The target is a MafI family immunity protein from Bifidobacterium: MTLEELTTLAKRCLEVVKNVDEDIEDYVSDDLTAGEPEYAIASMLDVAYSHPELYARFPDEVYELAKDSDYPVIHRYLDLLEKNRAR

The starting nanobody, numbered sequentially along its chain, is: EVQLVESGGGLVQPGGSLRLSCAASGFFDNMRIIGWFRQAPGQEREFVALINRNGKPLDYSDSAKGRFTISRDNAKNTVYLQMNSLKPEDTGVYFCAAREGPYINVGSEIFWYWGQGTQVTVSS

Folding the sequences together gives this model.
Amino acid sequence: MTLEELTTLAKRCLEVVKNVDEDIEDYVSDDLTAGEPEYAIASMLDVAYSHPELYARFPDEVYELAKDSDYPVIHRYLDLLEKNRAR
Amino acid sequence: EVQLVESGGGLVQPGGSLRLSCAASGFFDNMRIIGWFRQAPGQEREFVALINRNGKPLDYSDSAKGRFTISRDNAKNTVYLQMNSLKPEDTGVYFCAAREGPYINVGSEIFWYWGQGTQVTVSS
Repeated sequence: MTLEELTTLAKRCLEVVKNVDEDIEDYVSDDLTAGEPEYAIASMLDVAYSHPELYARFPDEVYELAKDSDYPVIHRYLDLLEKNRAR
Repeated sequence: EVQLVESGGGLVQPGGSLRLSCAASGFFDNMRIIGWFRQAPGQEREFVALINRNGKPLDYSDSAKGRFTISRDNAKNTVYLQMNSLKPEDTGVYFCAAREGPYINVGSEIFWYWGQGTQVTVSS
């Protein structure tokens, strides 16, 4: 995915976690401003570690990125995404 | 690779204070979360305080709240833990830790880089 596509995806993920953690919006904003949308997405997956029901609400594109070893910080959440998704 | 070196540990009486320092070198700019953990003899390592790369404290353990302050000097790549009102229960090895990964719950088992630790002993 392009940087622009990843940034758009990160903004979509924010709707999943924005009311769960007071600081996640600031961390995502910092990552996106730095041109690091992969890290922004991974940060939101990390917030969901304590709220596992949220993993099913992430866009399907996040799951596809988690299967892709070219996105290592997202890839580390693959097992959590698989375990907690309704399929 | 990041290297973390702790200093400032020692022996102190109950009610006393210590300031721990963590000097970082190597790829420290990639570290998004830095913090302090401690381990008492025979216990699992537990988190104490976390700070982000911008110098904003992220979290304190319940035992640290109100007594300990984490801070960062970005110019020196150094993170501090000011420990006040020390108790015998605070005795242990204090580790500086950092991770390059995303924001994280301390309960996630995601990779940390660790210092070698500094001993803090609170005893009469």

Every structure and binding effect here is computed rather than measured.

The predicted effect of R53F+S108G+E109D on binding is negative. Neither the start nor this CDR2 and CDR3 variant can be placed reliably on the target, so contacts offer no explanation. The start remains the reference.

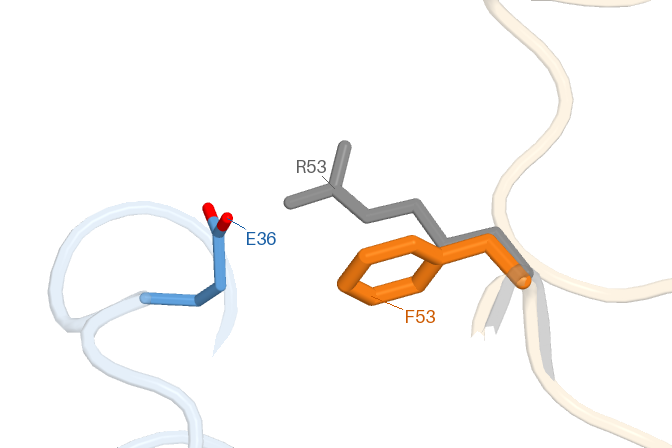
R53F near target Glu36, with the old binder laid onto the new pose, the old side chain gray, the new orange and target residues blue. In every panel, a dashed line is a polar contact in that particular model; only those that persist from model to model count as bonds in the text.

With R32N+Y103M+I104K, the modelled hold on the target is looser. Again there is no dependable pose in which to interpret these CDR1 and CDR3 edits.

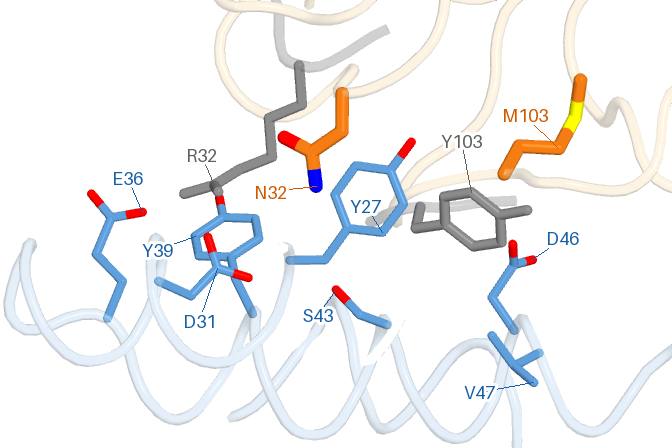
Y103M and R32N near target Tyr27, Glu36 and Asp46.

In the N54R+P102S+G107H variant, the predicted hold is stronger, and a credible pose appears. In CDR3, Ser102 rests against target Tyr27 and makes a backbone hydrogen bond to target Ser43, while His107 meets target Tyr49. Binder Arg54 finds no steady partner. Replacing proline frees a backbone amide and may let the loop settle against the helices, though no edit is isolated. This becomes the reference.

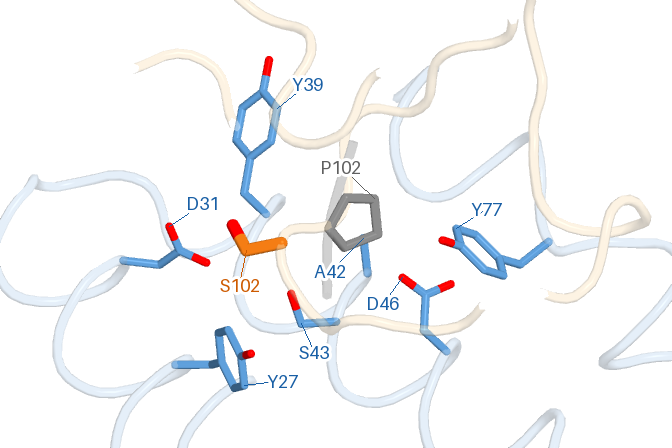
P102S near target Tyr27 and Ser43.

The computed effect of N30S+I110M+W112P is strongly negative, and the pose becomes uncertain. In the reference, binder Ile110 lies against target Asp46 and Tyr49, binder Trp112 covers target Arg76 and Tyr77, and binder Asn30 only grazes target Tyr39. Proline removes a broad ring and constrains the backbone, which could unsettle CDR3.

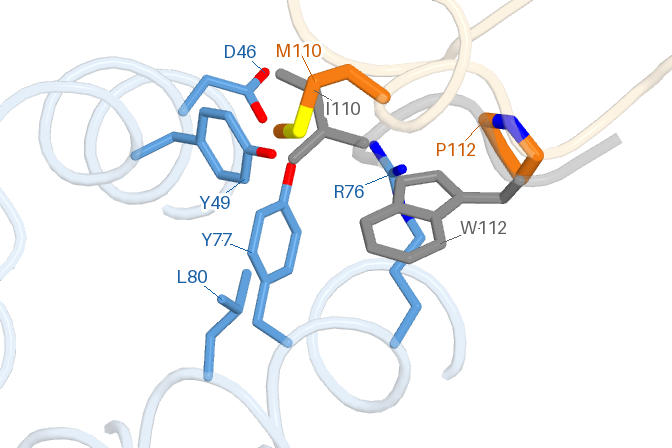
I110M and W112P near target Tyr49, Arg76 and Tyr77.

With E100R+G101I+I110M, the predicted hold is tighter. Where binder Gly101 hardly reached the surface, isoleucine nestles against target Ala42, Ser43 and Val73, plausibly filling a small, largely nonpolar hollow. Binder position 100 trades its salt bridge with target Arg76 for a hydrogen bond to Tyr39, and binder Met110 stays on target Tyr49. Binder Asn105 and His107 gain hydrogen bonds to target Asp46 and Ser50, respectively, as the loop's backbone bonds to Ser43 disappear. All three edits enter the reference.

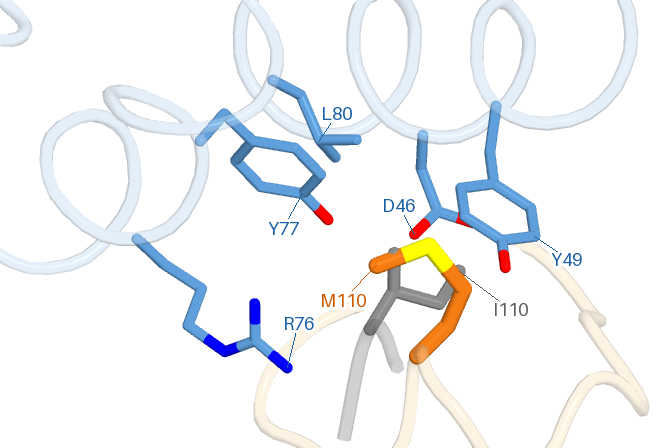
I110M near target Asp46 and Tyr49.

In the P57S+R100Q variant, the modelled hold is essentially unchanged, so the reference stays. Binder Gln100 hydrogen-bonds to target Arg76 instead of Tyr39, and binder position 57 remains out of contact. Binder Tyr113 gains a bond to target Arg76 while binder His107 and Glu109 each lose one, so the exchanges may cancel.

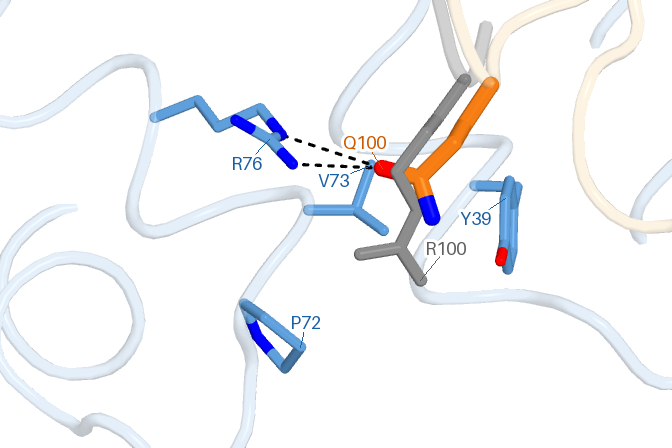
R100Q near target Tyr39 and Arg76.

The predicted effect of R100Y+I101L is strongly negative. Binder Tyr100 leans on target Val73, giving up the bond to Tyr39. Binder Leu101 keeps target Ala42 but leaves Ser43 and Val73 for Asp46. Leucine is comparably hydrophobic, so shape may matter here, although the tyrosine could equally be responsible.

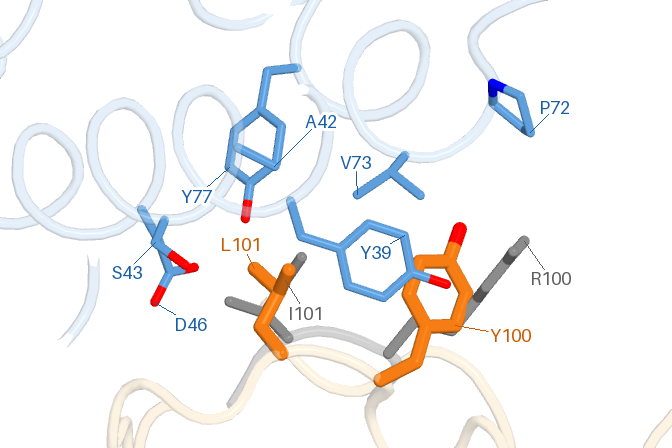
I101L and R100Y near target Tyr39, Ala42 and Val73.

With N30S+G55R+W112P, the computed hold is looser. Binder Arg55 reaches target Tyr27, and binder position 30 stays out of contact. Binder Pro112 still meets target Arg76 but misses Val73, and the hydrogen bonds from binder His107 to target Ser50 and binder Glu109 to target Arg76 go. These losses may outweigh the added packing.

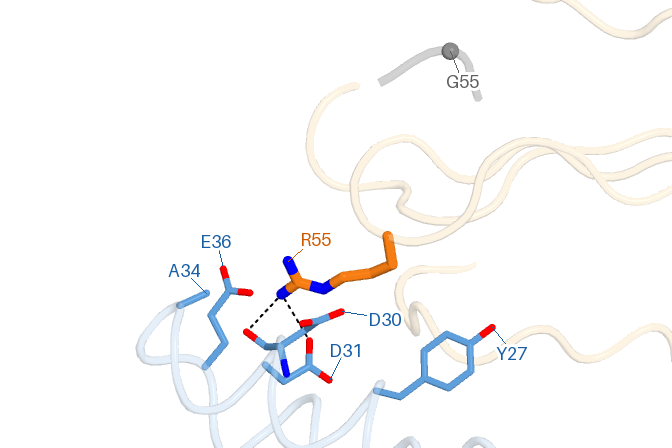
G55R near target Tyr27 and Asp30, with the old binder laid onto the new pose.

In the D29F+G55R+I101T variant, the predicted hold is much weaker, with no reliable placement. Of the replaced binder residues, only Ile101 had steady contacts, so a smaller, polar threonine facing target Ala42 and Val73 is a reasonable suspect.

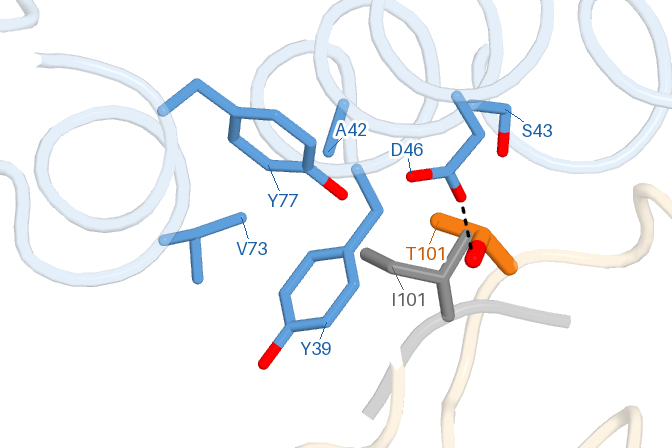
I101T near target Ala42, Ser43 and Val73.

The modelled effect of I33T+G55R+R100Q is about neutral. Binder Arg55 forms a salt bridge with target Asp30 and touches Asp26, but binder Gln100 only brushes target Tyr39 and Val73, and the bond to target Ser50 is lost. Binder position 33 remains uninvolved. A CDR2 gain may be offsetting CDR3 losses.

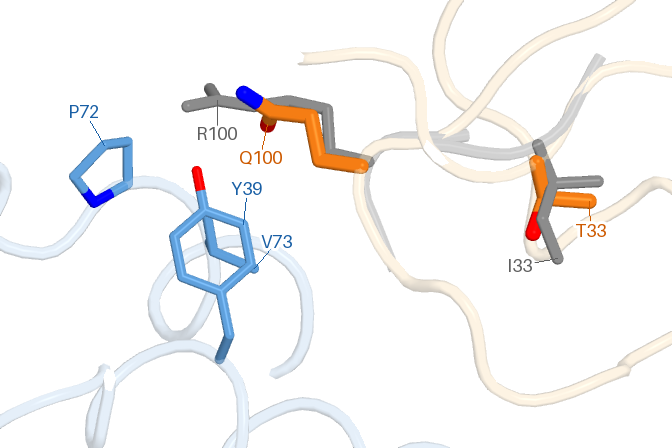
R100Q and I33T with target Tyr39 and Val73.

With R99S+I104L+W112A, the expected hold is far looser and the pose is unresolved. Serine cannot replace binder Arg99's salt bridge to target Asp46, nor can alanine cover target Val73 and Arg76 as tryptophan did. Either loss seems likelier to matter than altering binder Ile104, which merely skimmed target Tyr27.

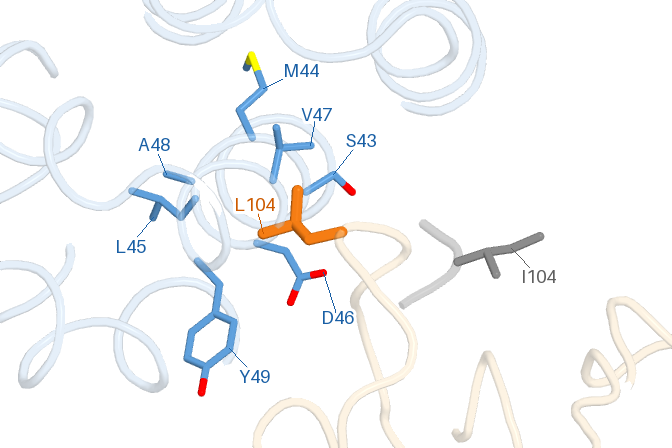
I104L near target Asp46 and Val47, with the variant laid onto the reference pose.

In the N105H+F111W variant, the predicted hold is much weaker, and no clear pose emerges. Binder Asn105 sat against target Asp46 and hydrogen-bonded to it, whereas binder Phe111 scarcely met target Arg76. Both replacements are bulkier and may disturb the loop's fit.

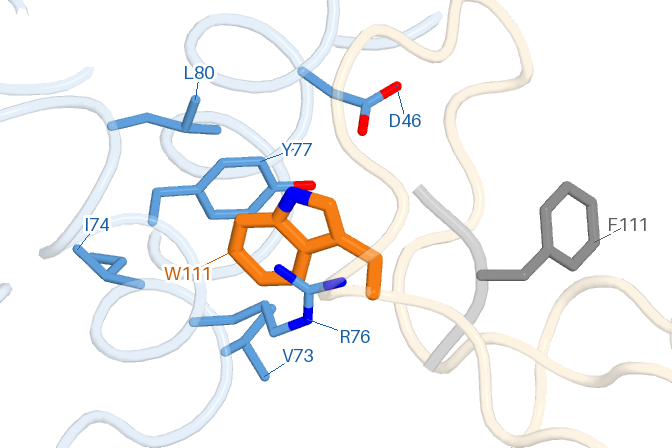
F111W near target Arg76 and Tyr77, with the variant laid onto the reference pose.

The computed effect of R32K+R100M+E109S is negative. Binder Lys32 keeps the charge yet loses the salt bridge to target Glu36, suggesting that arginine's reach matters. Binder Met100 cannot keep the hydrogen bond to target Tyr39. Binder Ser109 still bonds to target Tyr49, but loses the packing there and the backbone bond to target Arg76.

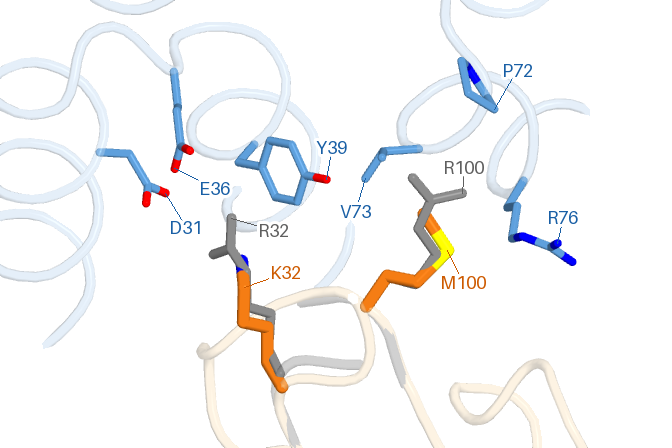
R32K and R100M near target Glu36 and Tyr39.

With R32Y+I101H+E109V, the predicted hold is far looser, without a trustworthy pose. The edits remove the charge paired with target Glu36, put a polar ring where isoleucine met target Ala42 and Val73, and remove a hydrogen-bond partner of target Tyr49. Any could contribute.

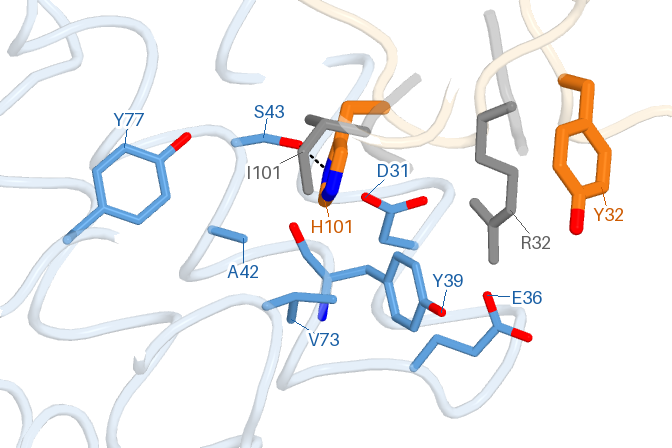
I101H and R32Y near target Glu36, Ala42 and Val73.

In the I101T+Y103F+I104L variant, the modelled hold is much weaker and the placement uncertain. In the reference, binder Tyr103 hydrogen-bonds to target Asp21 and lies among Ile24, Tyr27, Asp46 and Val47. Phenylalanine keeps the ring without the hydroxyl, a plausible cost, but the other two edits have also appeared in poorly faring variants.

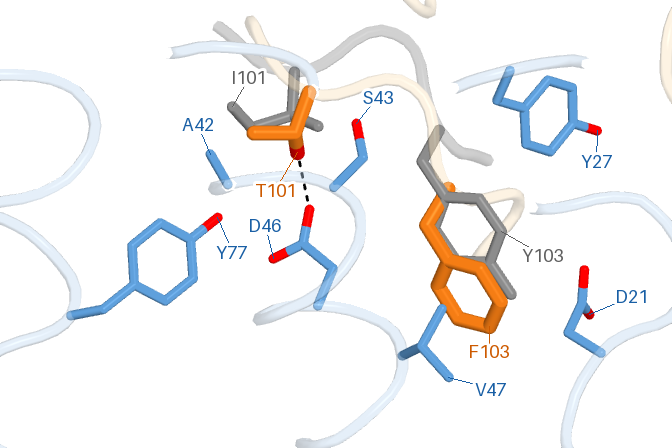
Y103F and I101T near target Asp21, Tyr27 and Ala42.

The predicted effect of Y103F+H107Y+W112P is strongly negative, again leaving no settled pose. Binder Ile101 is intact this time, but the partners of target Asp21, Ser50 and Val73 change together, probably loosening CDR3 at several points.

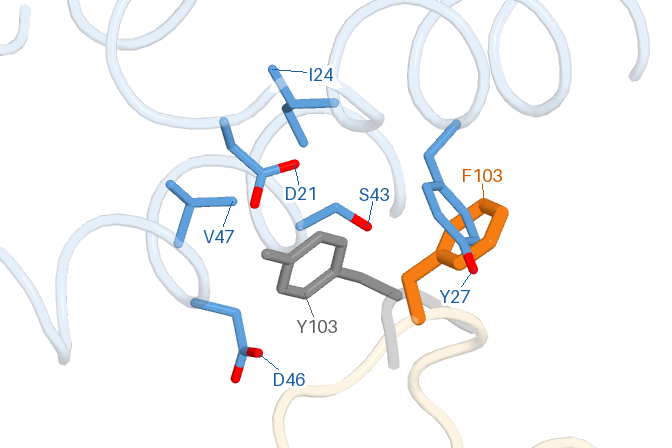
Y103F near target Asp21, Ile24 and Tyr27, with the variant laid onto the reference pose.

With I101K+E109Y+M110Y, the computed hold is far looser, and the binder cannot be confidently positioned. Lysine would bring a charge against target Ala42 and Val73, while two new rings might crowd target Tyr49, where glutamate and methionine had fitted.

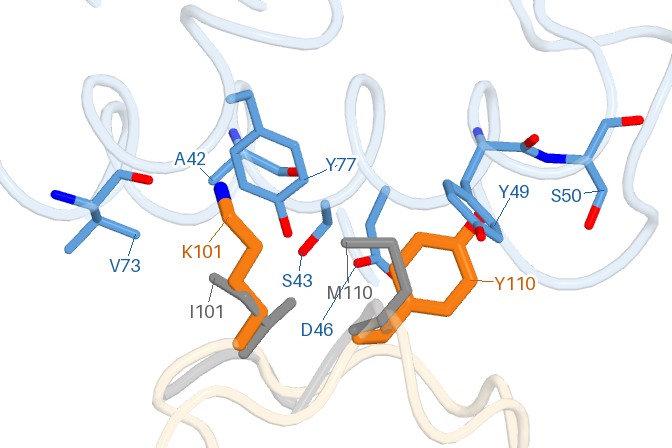
I101K and M110Y near target Ala42, Tyr49 and Val73, with the variant laid onto the reference pose.

In the G55R+P57S variant, the predicted hold is stronger. Where glycine made no steady contact, binder Arg55 lies against target Tyr27 and pairs with Asp30. Binder Arg54 now forms salt bridges with target Asp31 and Glu36 and bonds to the Asp30 backbone, although binder Glu109 loses its hydrogen bond to target Tyr49. Binder Ser57 has no steady partner, but removing proline may help CDR2 approach this acidic patch. Each edit appeared earlier without a gain, so they may cooperate, or their earlier companions may have masked a benefit. Both are kept.

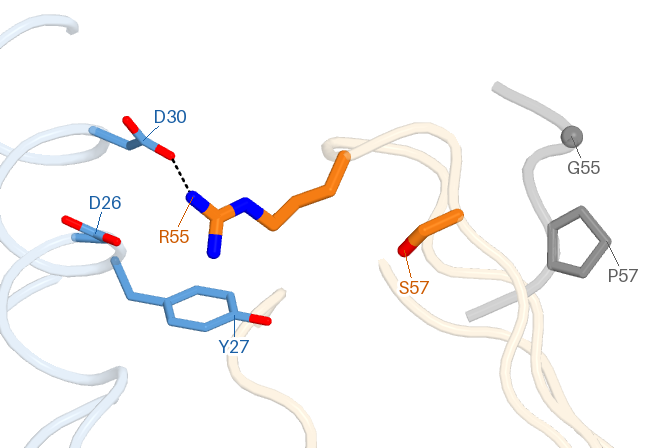
G55R and P57S near target Asp26, Tyr27 and Asp30, with the old binder laid onto the new pose.

The best design overall carries N54R+G55R+P57S+E100R+G101I+P102S+G107H+I110M, has a confidently modelled interface, and is predicted to bind far better than the start: EVQLVESGGGLVQPGGSLRLSCAASGFFDNMRIIGWFRQAPGQEREFVALINRRRKSLDYSDSAKGRFTISRDNAKNTVYLQMNSLKPEDTGVYFCAARRISYINVHSEMFWYWGQGTQVTVSS

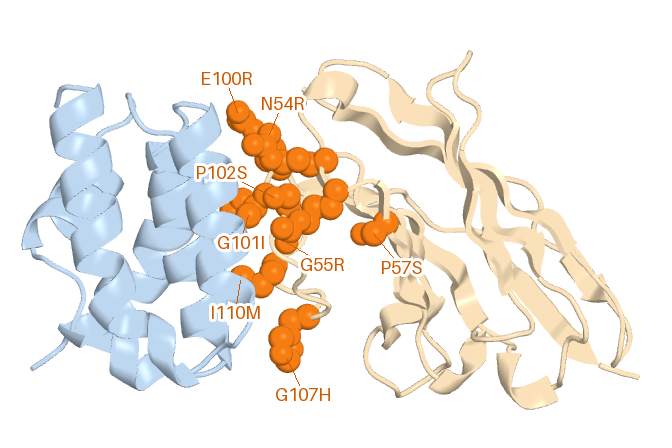
The final complex, with the target pale blue, the binder pale orange and side chains that differ from the start as orange spheres.

The predictions favor a binder that meets this target's acidic surface with arginines: positions 32, 54 and 55 facing target Asp30, Asp31 and Glu36, and position 99 facing target Asp46. Along the helices they favor closely fitting hydrophobic and aromatic side chains, with binder Ile101 on target Ala42 and Val73, binder Tyr103 among target Ile24, Tyr27 and Val47 while bonding to Asp21, and binder Trp112 over target Val73 and Arg76. Binder Ser102 offers a small side chain against target Tyr27, binder Asn105 and His107 supply hydrogen bonds to target Asp46 and Ser50, and binder Glu109 and Met110 lie against target Tyr49. Binder position 100 appears to accept arginine or glutamine.

The predictions argue against polar, charged or differently branched residues at binder position 101, shrinking Trp112, removing the Tyr103 hydroxyl, enlarging Asn105 and Phe111, or giving up the arginine salt bridges. Each caution is an inference from edits made in combination.